# Side-chain swaps in a minibinder against a winged helix-turn-helix regulator

The target is a bacterial winged helix-turn-helix transcriptional regulator.

Target sequence: MNPETLAALGEPNRLRIVELLRSGPRPVGDIHGPLGLRQSQASQHLRVLKNVGLVEMEPRAQQRFYRLRAEPLKQLHEWLERYRRIWEERFEQLDTIVDELKRKEQSDAAGEDKRRRRAKRNDRRADRRA

Starting binder sequence: MSRAVAEAIERVAETMAALLAKNNGITDPGIIYILALEAAHELRKRYRRYRRQGISDELIAEFLRQLLGILQAELQ

Computed backbone of the complex, before any changes:
Amino acid sequence: MNPETLAALGEPNRLRIVELLRSGPRPVGDIHGPLGLRQSQASQHLRVLKNVGLVEMEPRAQQRFYRLRAEPLKQLHEWLERYRRIWEERFEQLDTIVDELKRKEQSDAAGEDKRRRRAKRNDRRADRRA
Amino acid sequence: MSRAVAEAIERVAETMAALLAKNNGITDPGIIYILALEAAHELRKRYRRYRRQGISDELIAEFLRQLLGILQAELQ
Repeated sequence: MNPETLAALGEPNRLRIVELLRSGPRPVGDIHGPLGLRQSQASQHLRVLKNVGLVEMEPRAQQRFYRLRAEPLKQLHEWLERYRRIWEERFEQLDTIVDELKRKEQSDAAGEDKRRRRAKRNDRRADRRA
Repeated sequence: MSRAVAEAIERVAETMAALLAKNNGITDPGIIYILALEAAHELRKRYRRYRRQGISDELIAEFLRQLLGILQAELQ
């Protein structure tokens, strides 16, 4: 993994541009508008992304289209997958806490239902005795 | 999503990224930021799952704060 490539993605707007381009090539107008950037800002970010090899420019008729390059994206995905696996223990801790409290809520609700049904049954029996 | 849950997700994700970076000798702030965004993405997926199970935002925020405490203790 190239450190310069990762550092280029460490800016929020450049990362948002990369996410947007995952759906396919786009001209600058279809990049800056959805992200709330001025065209000059988007062009500067695209220049940085192009310089580190994450995007390439394709001329189409009288427009310039930008697209992601597949190989750096594959390397980024594999890098992120390694760290996602390290976090799996923490996510399992959260799931365990949630599952335990959910089971406690279900047990408390069932106990309340039993007490409510028991109380209602006892009232009917008291009415019959009376 | 409540503001409390959104803030808790961000804090947990930042702390997870900081802990991972410390344990792996990663010091570049841009790389740590990418790790935090990935962690937050995974936490939001879990949030949606908990909501489908009927768990309230208040309870989810409490769960996240418990996890945050564990992670912060490990970071020190």

Every structure and every judgement of binding here comes from computation, not from experiment.

1. The first variant swaps two binder residues, Gln53Glu in helix 2 and Leu64Lys in helix 3. Gln53 grazes the target's Lys102, and Leu64 rests on its Leu94. Predicted affinity is essentially unchanged, so the starting design remains the incumbent, the best design so far. Glu53 forms a salt bridge with Lys102, while Lys64 hardly reaches Leu94. A gain in charge pairing may offset a loss of hydrophobic packing.

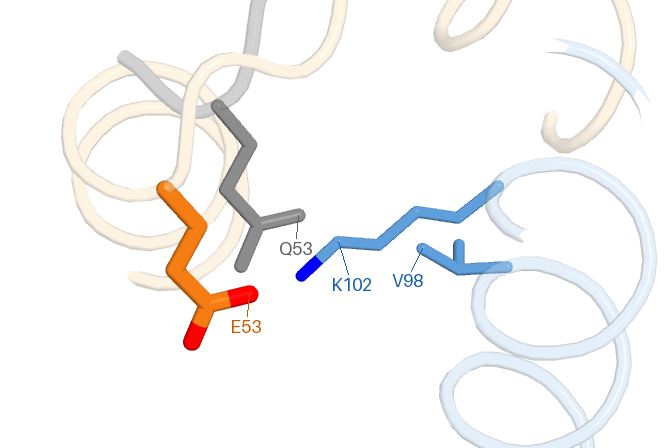
Gln53Glu beside target Val98 and Lys102, with the old side chain gray, the new one orange and the target's residues blue. In every panel, a dashed line is a polar contact in that particular model; only those that persist from model to model count as bonds in the text.

2. Leu20Phe in helix 1 is paired with Tyr33Leu in helix 2. Leu20 lies against target Tyr83, Ile86 and Trp87, and Tyr33 covers target Gly10 and Pro12. The variant ranks worse and is dropped. It cannot be placed reliably on the target, so there are no new contacts to explain the result or to show which swap is responsible.

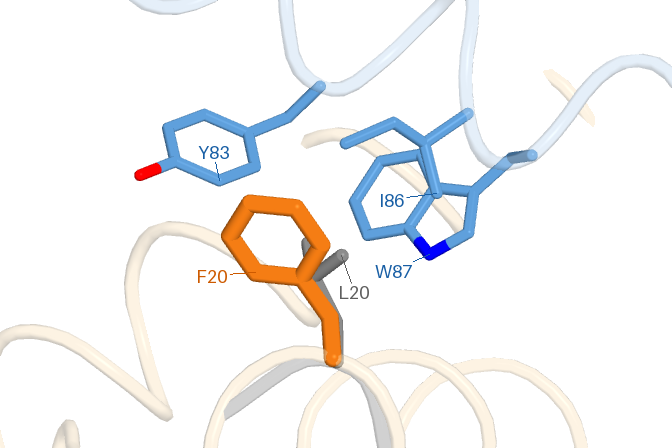
Leu20Phe, with the variant overlaid on the earlier design's pose, near target Tyr83, Ile86 and Trp87.

3. Asn24Asp in helix 1 and Ile55Asn in a loop alter residues that only brush the target, at Tyr83 and Val98 respectively. The modelled interface improves, and both swaps enter the incumbent. Asp24 packs against Tyr83 and hydrogen-bonds to it, Asn55 grazes target Lys102, and binder Leu37 leaves target Leu15. A carboxylate is a good acceptor for a tyrosine hydroxyl, which offers a plausible reason, although neither swap is tested alone.

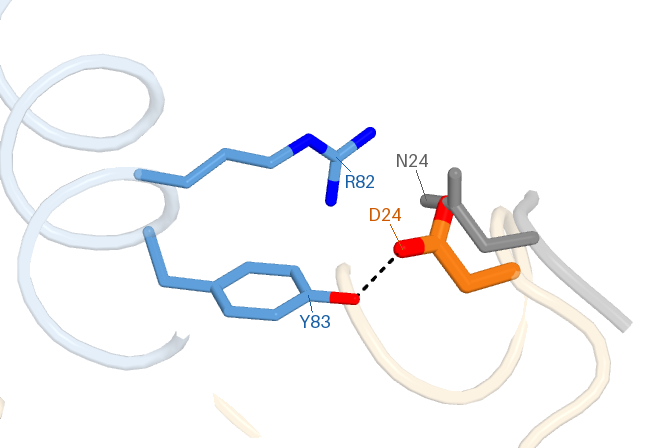
Asn24Asp next to target Arg82 and Tyr83.

4. Leu67Tyr and Leu71Glu replace two helix 3 leucines that contact target Leu94 and Arg90, respectively. The ranking hardly moves, and the incumbent stays. Tyr67 hydrogen-bonds to the backbone of Arg90 and lies along target Gln93, Leu94 and Ile97, while Glu71 forms a salt bridge with Arg90. Binder Ile70 takes over from Phe63 against Ile97. The new polar bonds may only repay the cost of stripping water from the groups involved.

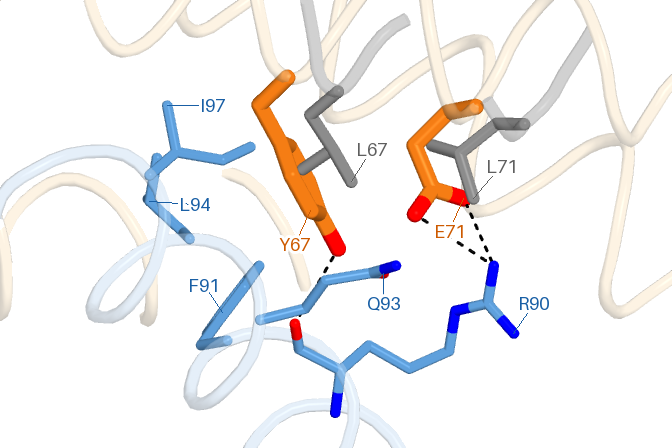
Leu67Tyr and Leu71Glu along target Arg90, Phe91, Gln93, Leu94 and Ile97.

5. Leu20Thr puts a smaller, polar side chain where helix 1 meets target Tyr83, Ile86 and Trp87. Predicted affinity increases sharply, making this variant the incumbent. Thr20 keeps the packing against Tyr83 and adds a hydrogen bond to Trp87; elsewhere, binder Tyr33 gains target Leu15. The swap stands alone, so the credit is clear. Threonine probably suits the site because its hydroxyl can pair with the indole NH while its methyl group preserves some nonpolar contact.

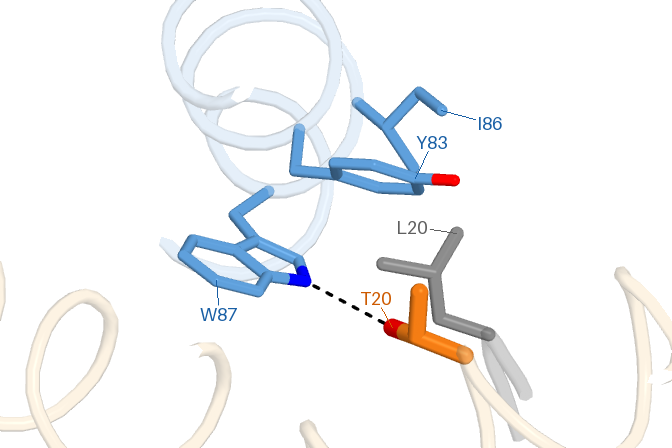
Leu20Thr among target Tyr83, Ile86 and Trp87.

6. Glu38Ser shortens a helix 2 residue that lies against target Leu80, Arg84 and Trp87 and forms a salt bridge with the arginine. The variant ranks level with the incumbent and is not kept. Ser38 retains only the Trp87 contact. The salt bridge thus appears to add little on balance, perhaps because binder Glu42 also pairs with Arg84.

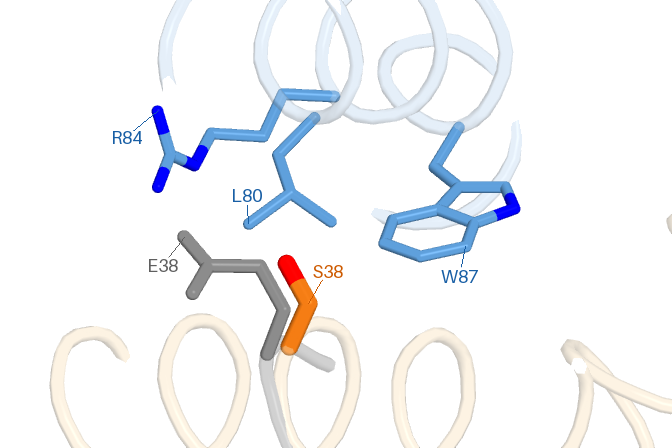
Glu38Ser facing target Leu80, Arg84 and Trp87.

7. Phe63Leu and Gln66Arg both fall in helix 3, where Phe63 contacts target Val98 and Leu101, and Gln66 contacts target Ile97 and Leu101. Predicted affinity holds steady, leaving the incumbent in place. Leu63 settles against target Leu94, Ile97 and Val98, Arg66 only skims the glutamine's former partners, and binder Leu59 picks up Leu101. This aliphatic patch seems to accept more than one packing arrangement.

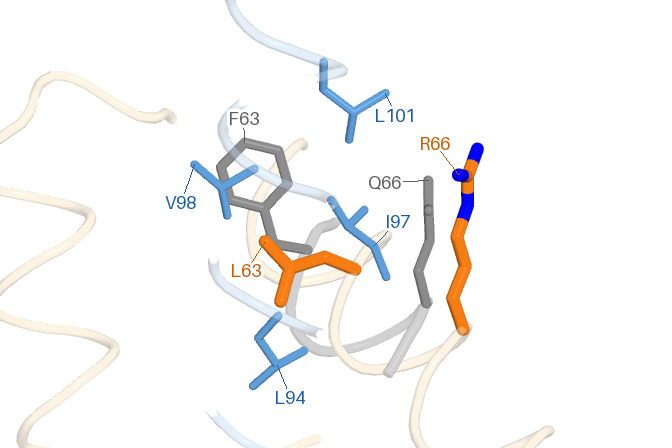
Phe63Leu and Gln66Arg opposite target Leu94, Ile97, Val98 and Leu101.

8. Phe63Tyr adds a hydroxyl to the ring that sits on target Val98 and Leu101. The modelled interface is no better or worse, and the swap is set aside. Tyr63 keeps both partners and adds target Ile97, while binder Ile34 loses target Leu6. The hydroxyl makes no hydrogen bond to the target, which may be why it brings no advantage.

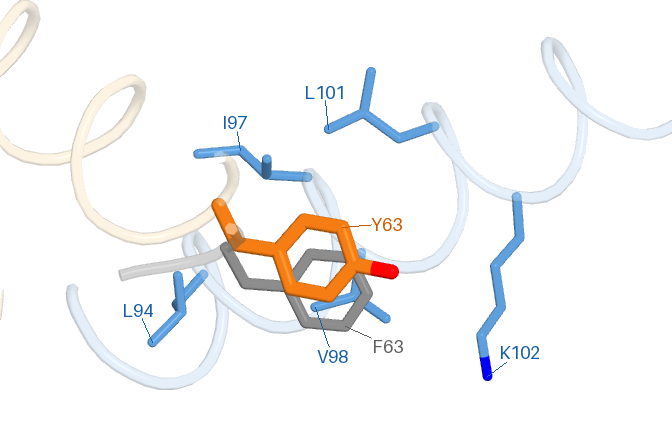
Phe63Tyr with target Leu94, Ile97, Val98, Leu101 and Lys102.

9. Leu19Ile in helix 1 accompanies Gly30Asn in helix 2. The old residues make only glancing contact, with target Arg90 and Gly10 respectively. The ranking is about the same, so the incumbent stands. Ile19 has no lasting contact with the target, Asn30 lies against target Ala7 and Gly10, and binder Tyr33 loses target Leu15. These small exchanges may cancel, or may simply matter little.

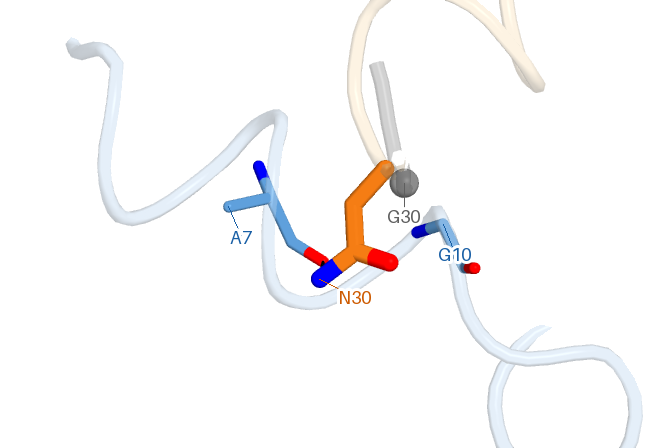
Gly30Asn beside target Ala7 and Gly10.

10. Thr20Ile is combined with the loop swap Ile26Phe. Thr20 contacts target Tyr83 and hydrogen-bonds to target Trp87, whereas Ile26 just reaches Tyr83. The variant is expected to be a weaker binder and is discarded. Ile20 touches both rings without the hydrogen bond, and Phe26 meets target Trp79 and Tyr83. Binder Glu38 and Glu42 stop packing against target Arg84, and Trp87 trades binder Leu35 for Glu42. Since isoleucine is branched like threonine but lacks its hydroxyl, the result fits a role for that group, though Phe26 may contribute.

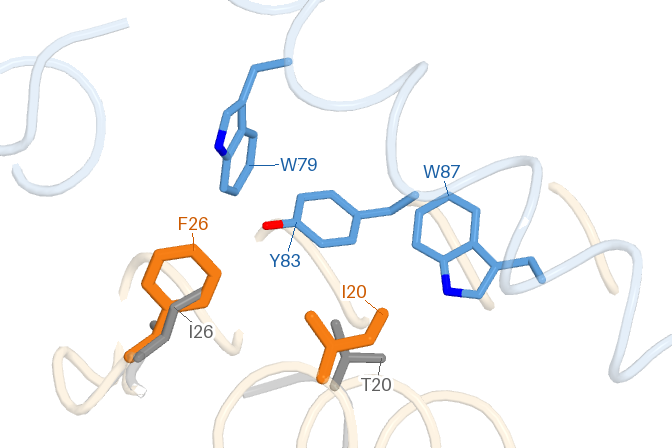
Thr20Ile and Ile26Phe near target Trp79, Tyr83 and Trp87.

11. Met16Leu changes a helix 1 residue that leans on target Trp87 and Phe91. Predicted affinity scarcely shifts, and the incumbent keeps its methionine. Leu16 contacts the same two rings, suggesting that another aliphatic side chain of similar size can do the same job.

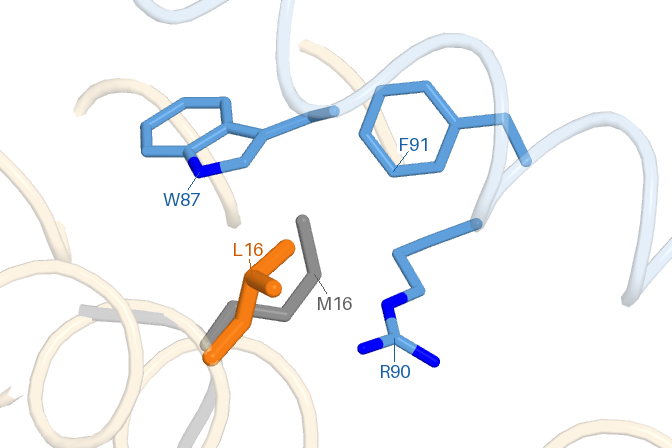
Met16Leu by target Trp87, Arg90 and Phe91.

12. Met16Tyr and Leu19Gln alter neighboring turns of helix 1, where Met16 contacts target Trp87 and Phe91 and Leu19 brushes target Arg90. The modelled interface deteriorates, and neither swap is kept. Tyr16 touches all three target residues, Gln19 remains marginal, and binder Leu59 gains target Leu101. These contacts do not explain the decline, although a rigid ring might fit less comfortably than a flexible methionine.

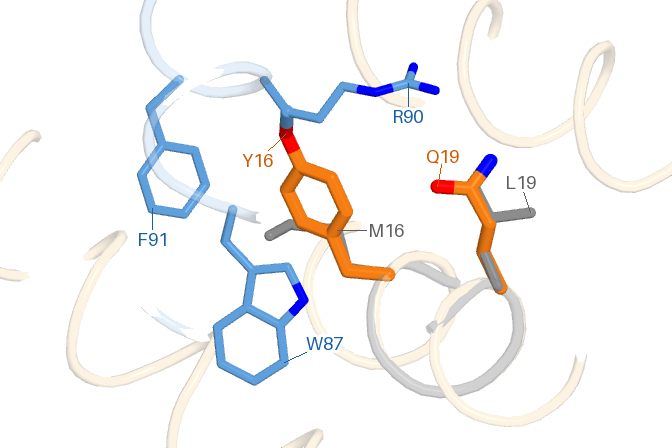
Met16Tyr and Leu19Gln facing target Trp87, Arg90 and Phe91.

13. Asp24Met comes with Ile34Trp in helix 2. Asp24 hydrogen-bonds to target Tyr83, and Ile34 nestles against target Leu6, Leu9 and Gly10. Predicted affinity decreases steeply, so the incumbent stays. Met24 spreads over target Trp79, Arg82, Tyr83 and Ile86 without the hydrogen bond. Trp34 contacts Tyr83 in place of the isoleucine's partners, and binder Tyr33 loses target Gly10, Pro12 and Leu15. The bulky indole may pry helix 2 from the target's N-terminal patch, but its effect cannot be separated from that of the lost bond.

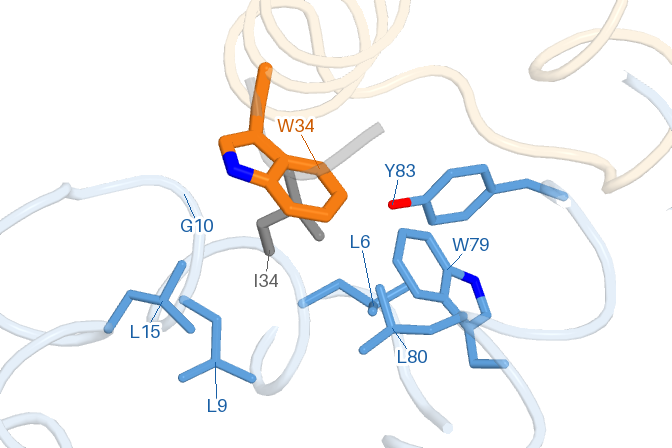
Ile34Trp amid target Leu6, Leu9, Gly10, Leu15, Trp79, Leu80 and Tyr83.

14. Tyr33Arg replaces the ring covering target Gly10, Pro12 and Leu15, and Leu71Ala trims the side chain resting on target Arg90. This variant ranks worse than the incumbent and is dropped. Arg33 holds only Pro12, while Ala71 makes no persistent contact. Packing is lost at two separate sites, and either loss could account for the outcome.

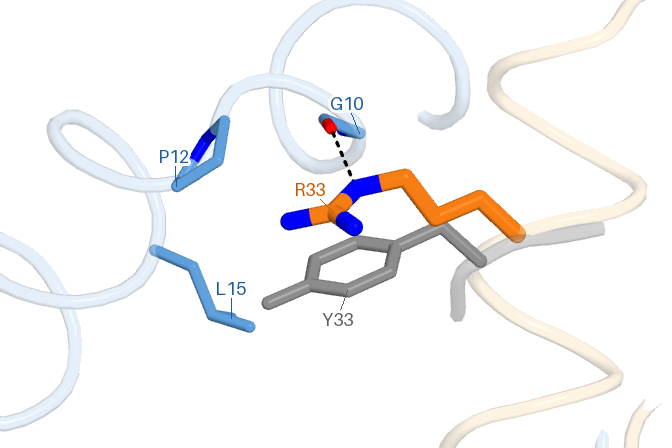
Tyr33Arg over target Gly10, Pro12 and Leu15.

15. Met16Lys introduces a charge at the helix 1 position that contacts target Trp87 and Phe91. A weaker binder is expected, and methionine stays. Lys16 keeps Trp87 but not Phe91; binder Tyr33 and Glu38 also lose their packing against target Leu15 and Arg84, respectively. Given that leucine is tolerated, the likely trouble is a strongly hydrated ammonium group at a site that prefers a nonpolar chain.

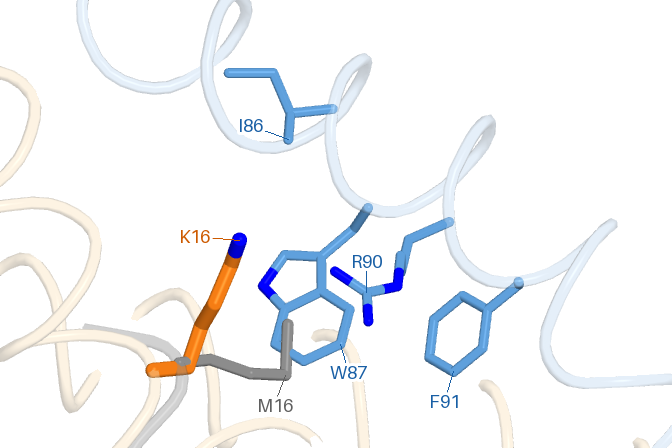
Met16Lys near target Ile86, Trp87, Arg90 and Phe91.

16. Glu38Ser and Glu42Leu replace two helix 2 glutamates that each form a salt bridge with target Arg84. Glu38 also contacts target Leu80 and Trp87, and Glu42 target Phe91. Predicted affinity is about the same, and the incumbent is retained. Ser38 grazes Leu80, Leu42 lies against Arg84, and several other contacts rearrange, with binder Leu35 and Ala39 leaving Trp87. Even together, the two bridges appear dispensable, though new contacts, such as a backbone hydrogen bond from binder Gln53 to target Lys102, may compensate.

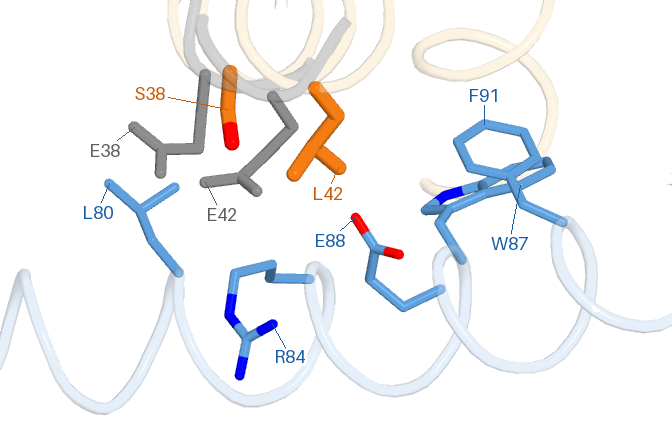
Glu38Ser and Glu42Leu opposite target Leu80, Arg84, Trp87, Glu88 and Phe91.

17. Ile31Lys and Arg49Met lie toward opposite ends of helix 2. Ile31 contacts target Leu6 and Trp79, and Arg49 forms a salt bridge with target Asp95. The modelled interface deteriorates, so both swaps are discarded. Lys31 keeps those partners and adds target Pro3, but Met49 scarcely reaches Asp95. Binder Tyr33 loses target Pro12, and binder Ile34 exchanges target Leu6 and Gly10 for Leu80. A charge disturbing the nonpolar patch and the missing salt bridge are both plausible causes.

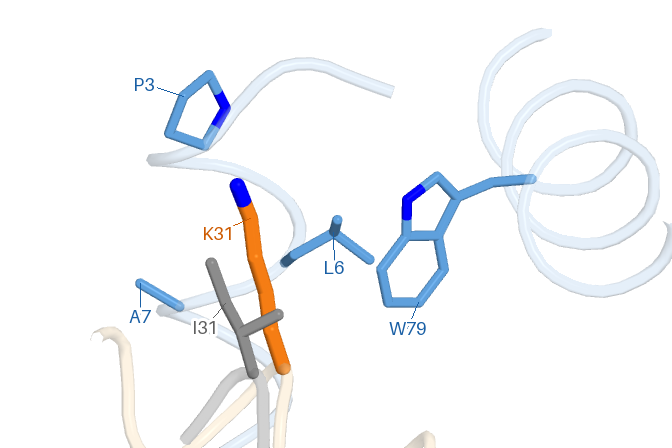
Ile31Lys with target Pro3, Leu6, Ala7 and Trp79.

18. Ile31Thr and Phe63Ala shrink two side chains, the first touching target Leu6 and Trp79, the second target Val98 and Leu101. The variant is expected to be a stronger binder and becomes the incumbent. Thr31 keeps the same partners, and Ala63 sits against target Ile97 and Val98. Binder Asp28, Arg46 and Leu59 gain packing against target Ala7, Asp95 and Val98, respectively. Smaller side chains may let the helices settle closer to the target, though neither swap can claim the gain alone.

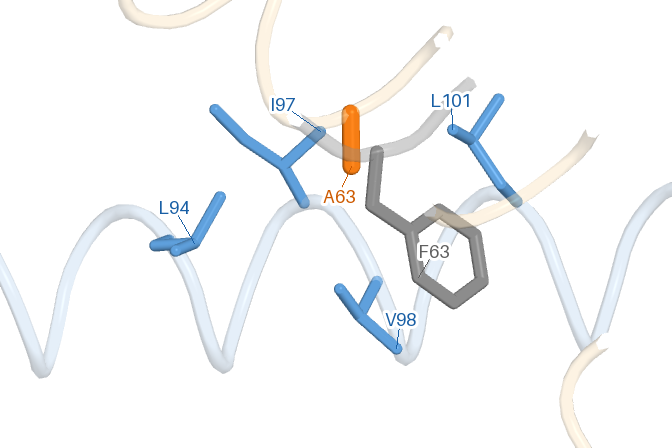
Phe63Ala facing target Leu94, Ile97, Val98 and Leu101.

19. Asp24Met is paired with Leu71Gly, changing the hydrogen-bond partner of target Tyr83 and the leucine on target Arg90. The variant ranks far worse, and the incumbent stands. Met24 touches Tyr83 without bonding to it, and Gly71 hardly meets Arg90. Despite some new contacts elsewhere, binder Tyr33 loses target Pro12 and Leu15, and binder Glu38 loses target Leu80. The missing hydrogen bond is again a suspect, but glycine also removes packing and tends to destabilize helices.

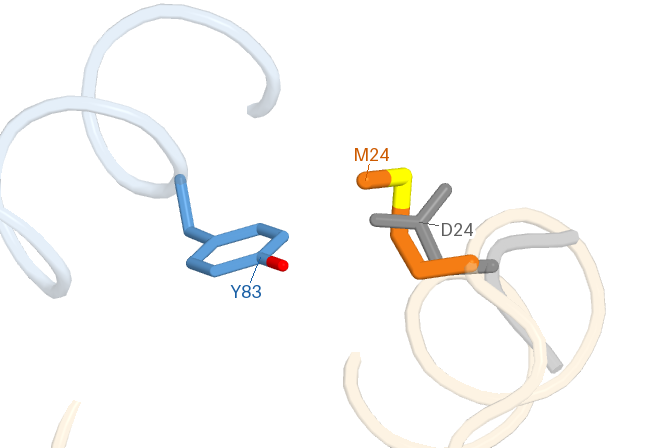
Asp24Met beside target Tyr83.

The best design overall is variant 18, which carries Leu20Thr, Asn24Asp, Ile31Thr, Ile55Asn and Phe63Ala. It ranks far better than the start, and its interface is predicted with confidence.

Final binder sequence: MSRAVAEAIERVAETMAALTAKNDGITDPGTIYILALEAAHELRKRYRRYRRQGNSDELIAEALRQLLGILQAELQ

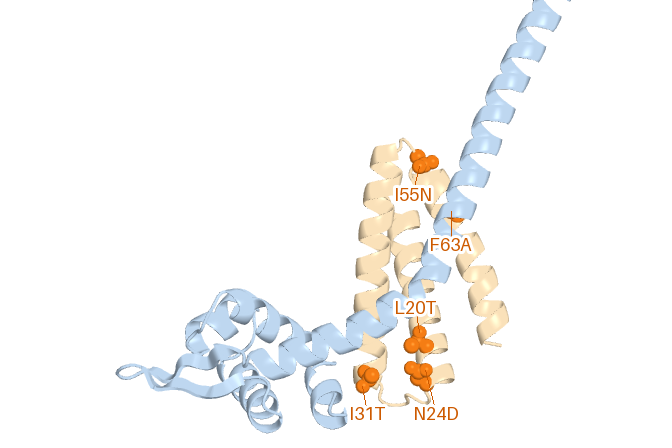
The final complex, with the target pale blue, the binder pale orange and the side chains that differ from the start as orange spheres.

The predictions favor a largely nonpolar binding face with short polar partners for the target's aromatic residues. The clearest case is binder Thr20, which hydrogen-bonds to target Trp87. Binder Asp24 does the same for target Tyr83, and both variants with methionine there rank far worse, though each carries a second swap. Against target Trp87 and Phe91, binder position 16 favors methionine or leucine over lysine, and possibly over tyrosine.

At the target's N-terminal patch, paired swaps suggest keeping binder Tyr33 and Ile34, with a compact, uncharged residue such as threonine at 31, and avoiding added bulk or positive charge. Against target Ile97 and Val98, binder position 63 needs no ring, and alanine suffices. Position 71 seems to want a side chain that reaches target Arg90, either leucine or glutamate, in preference to alanine or glycine.

Salt bridges appear to count for less: those to target Arg84 can go without predicted cost, and variants adding others gain nothing, although the one from binder Arg49 to target Asp95 may be worth keeping. Across this surface, the predictions favor close fit and well-placed hydrogen bonds over larger side chains that merely touch more of the target.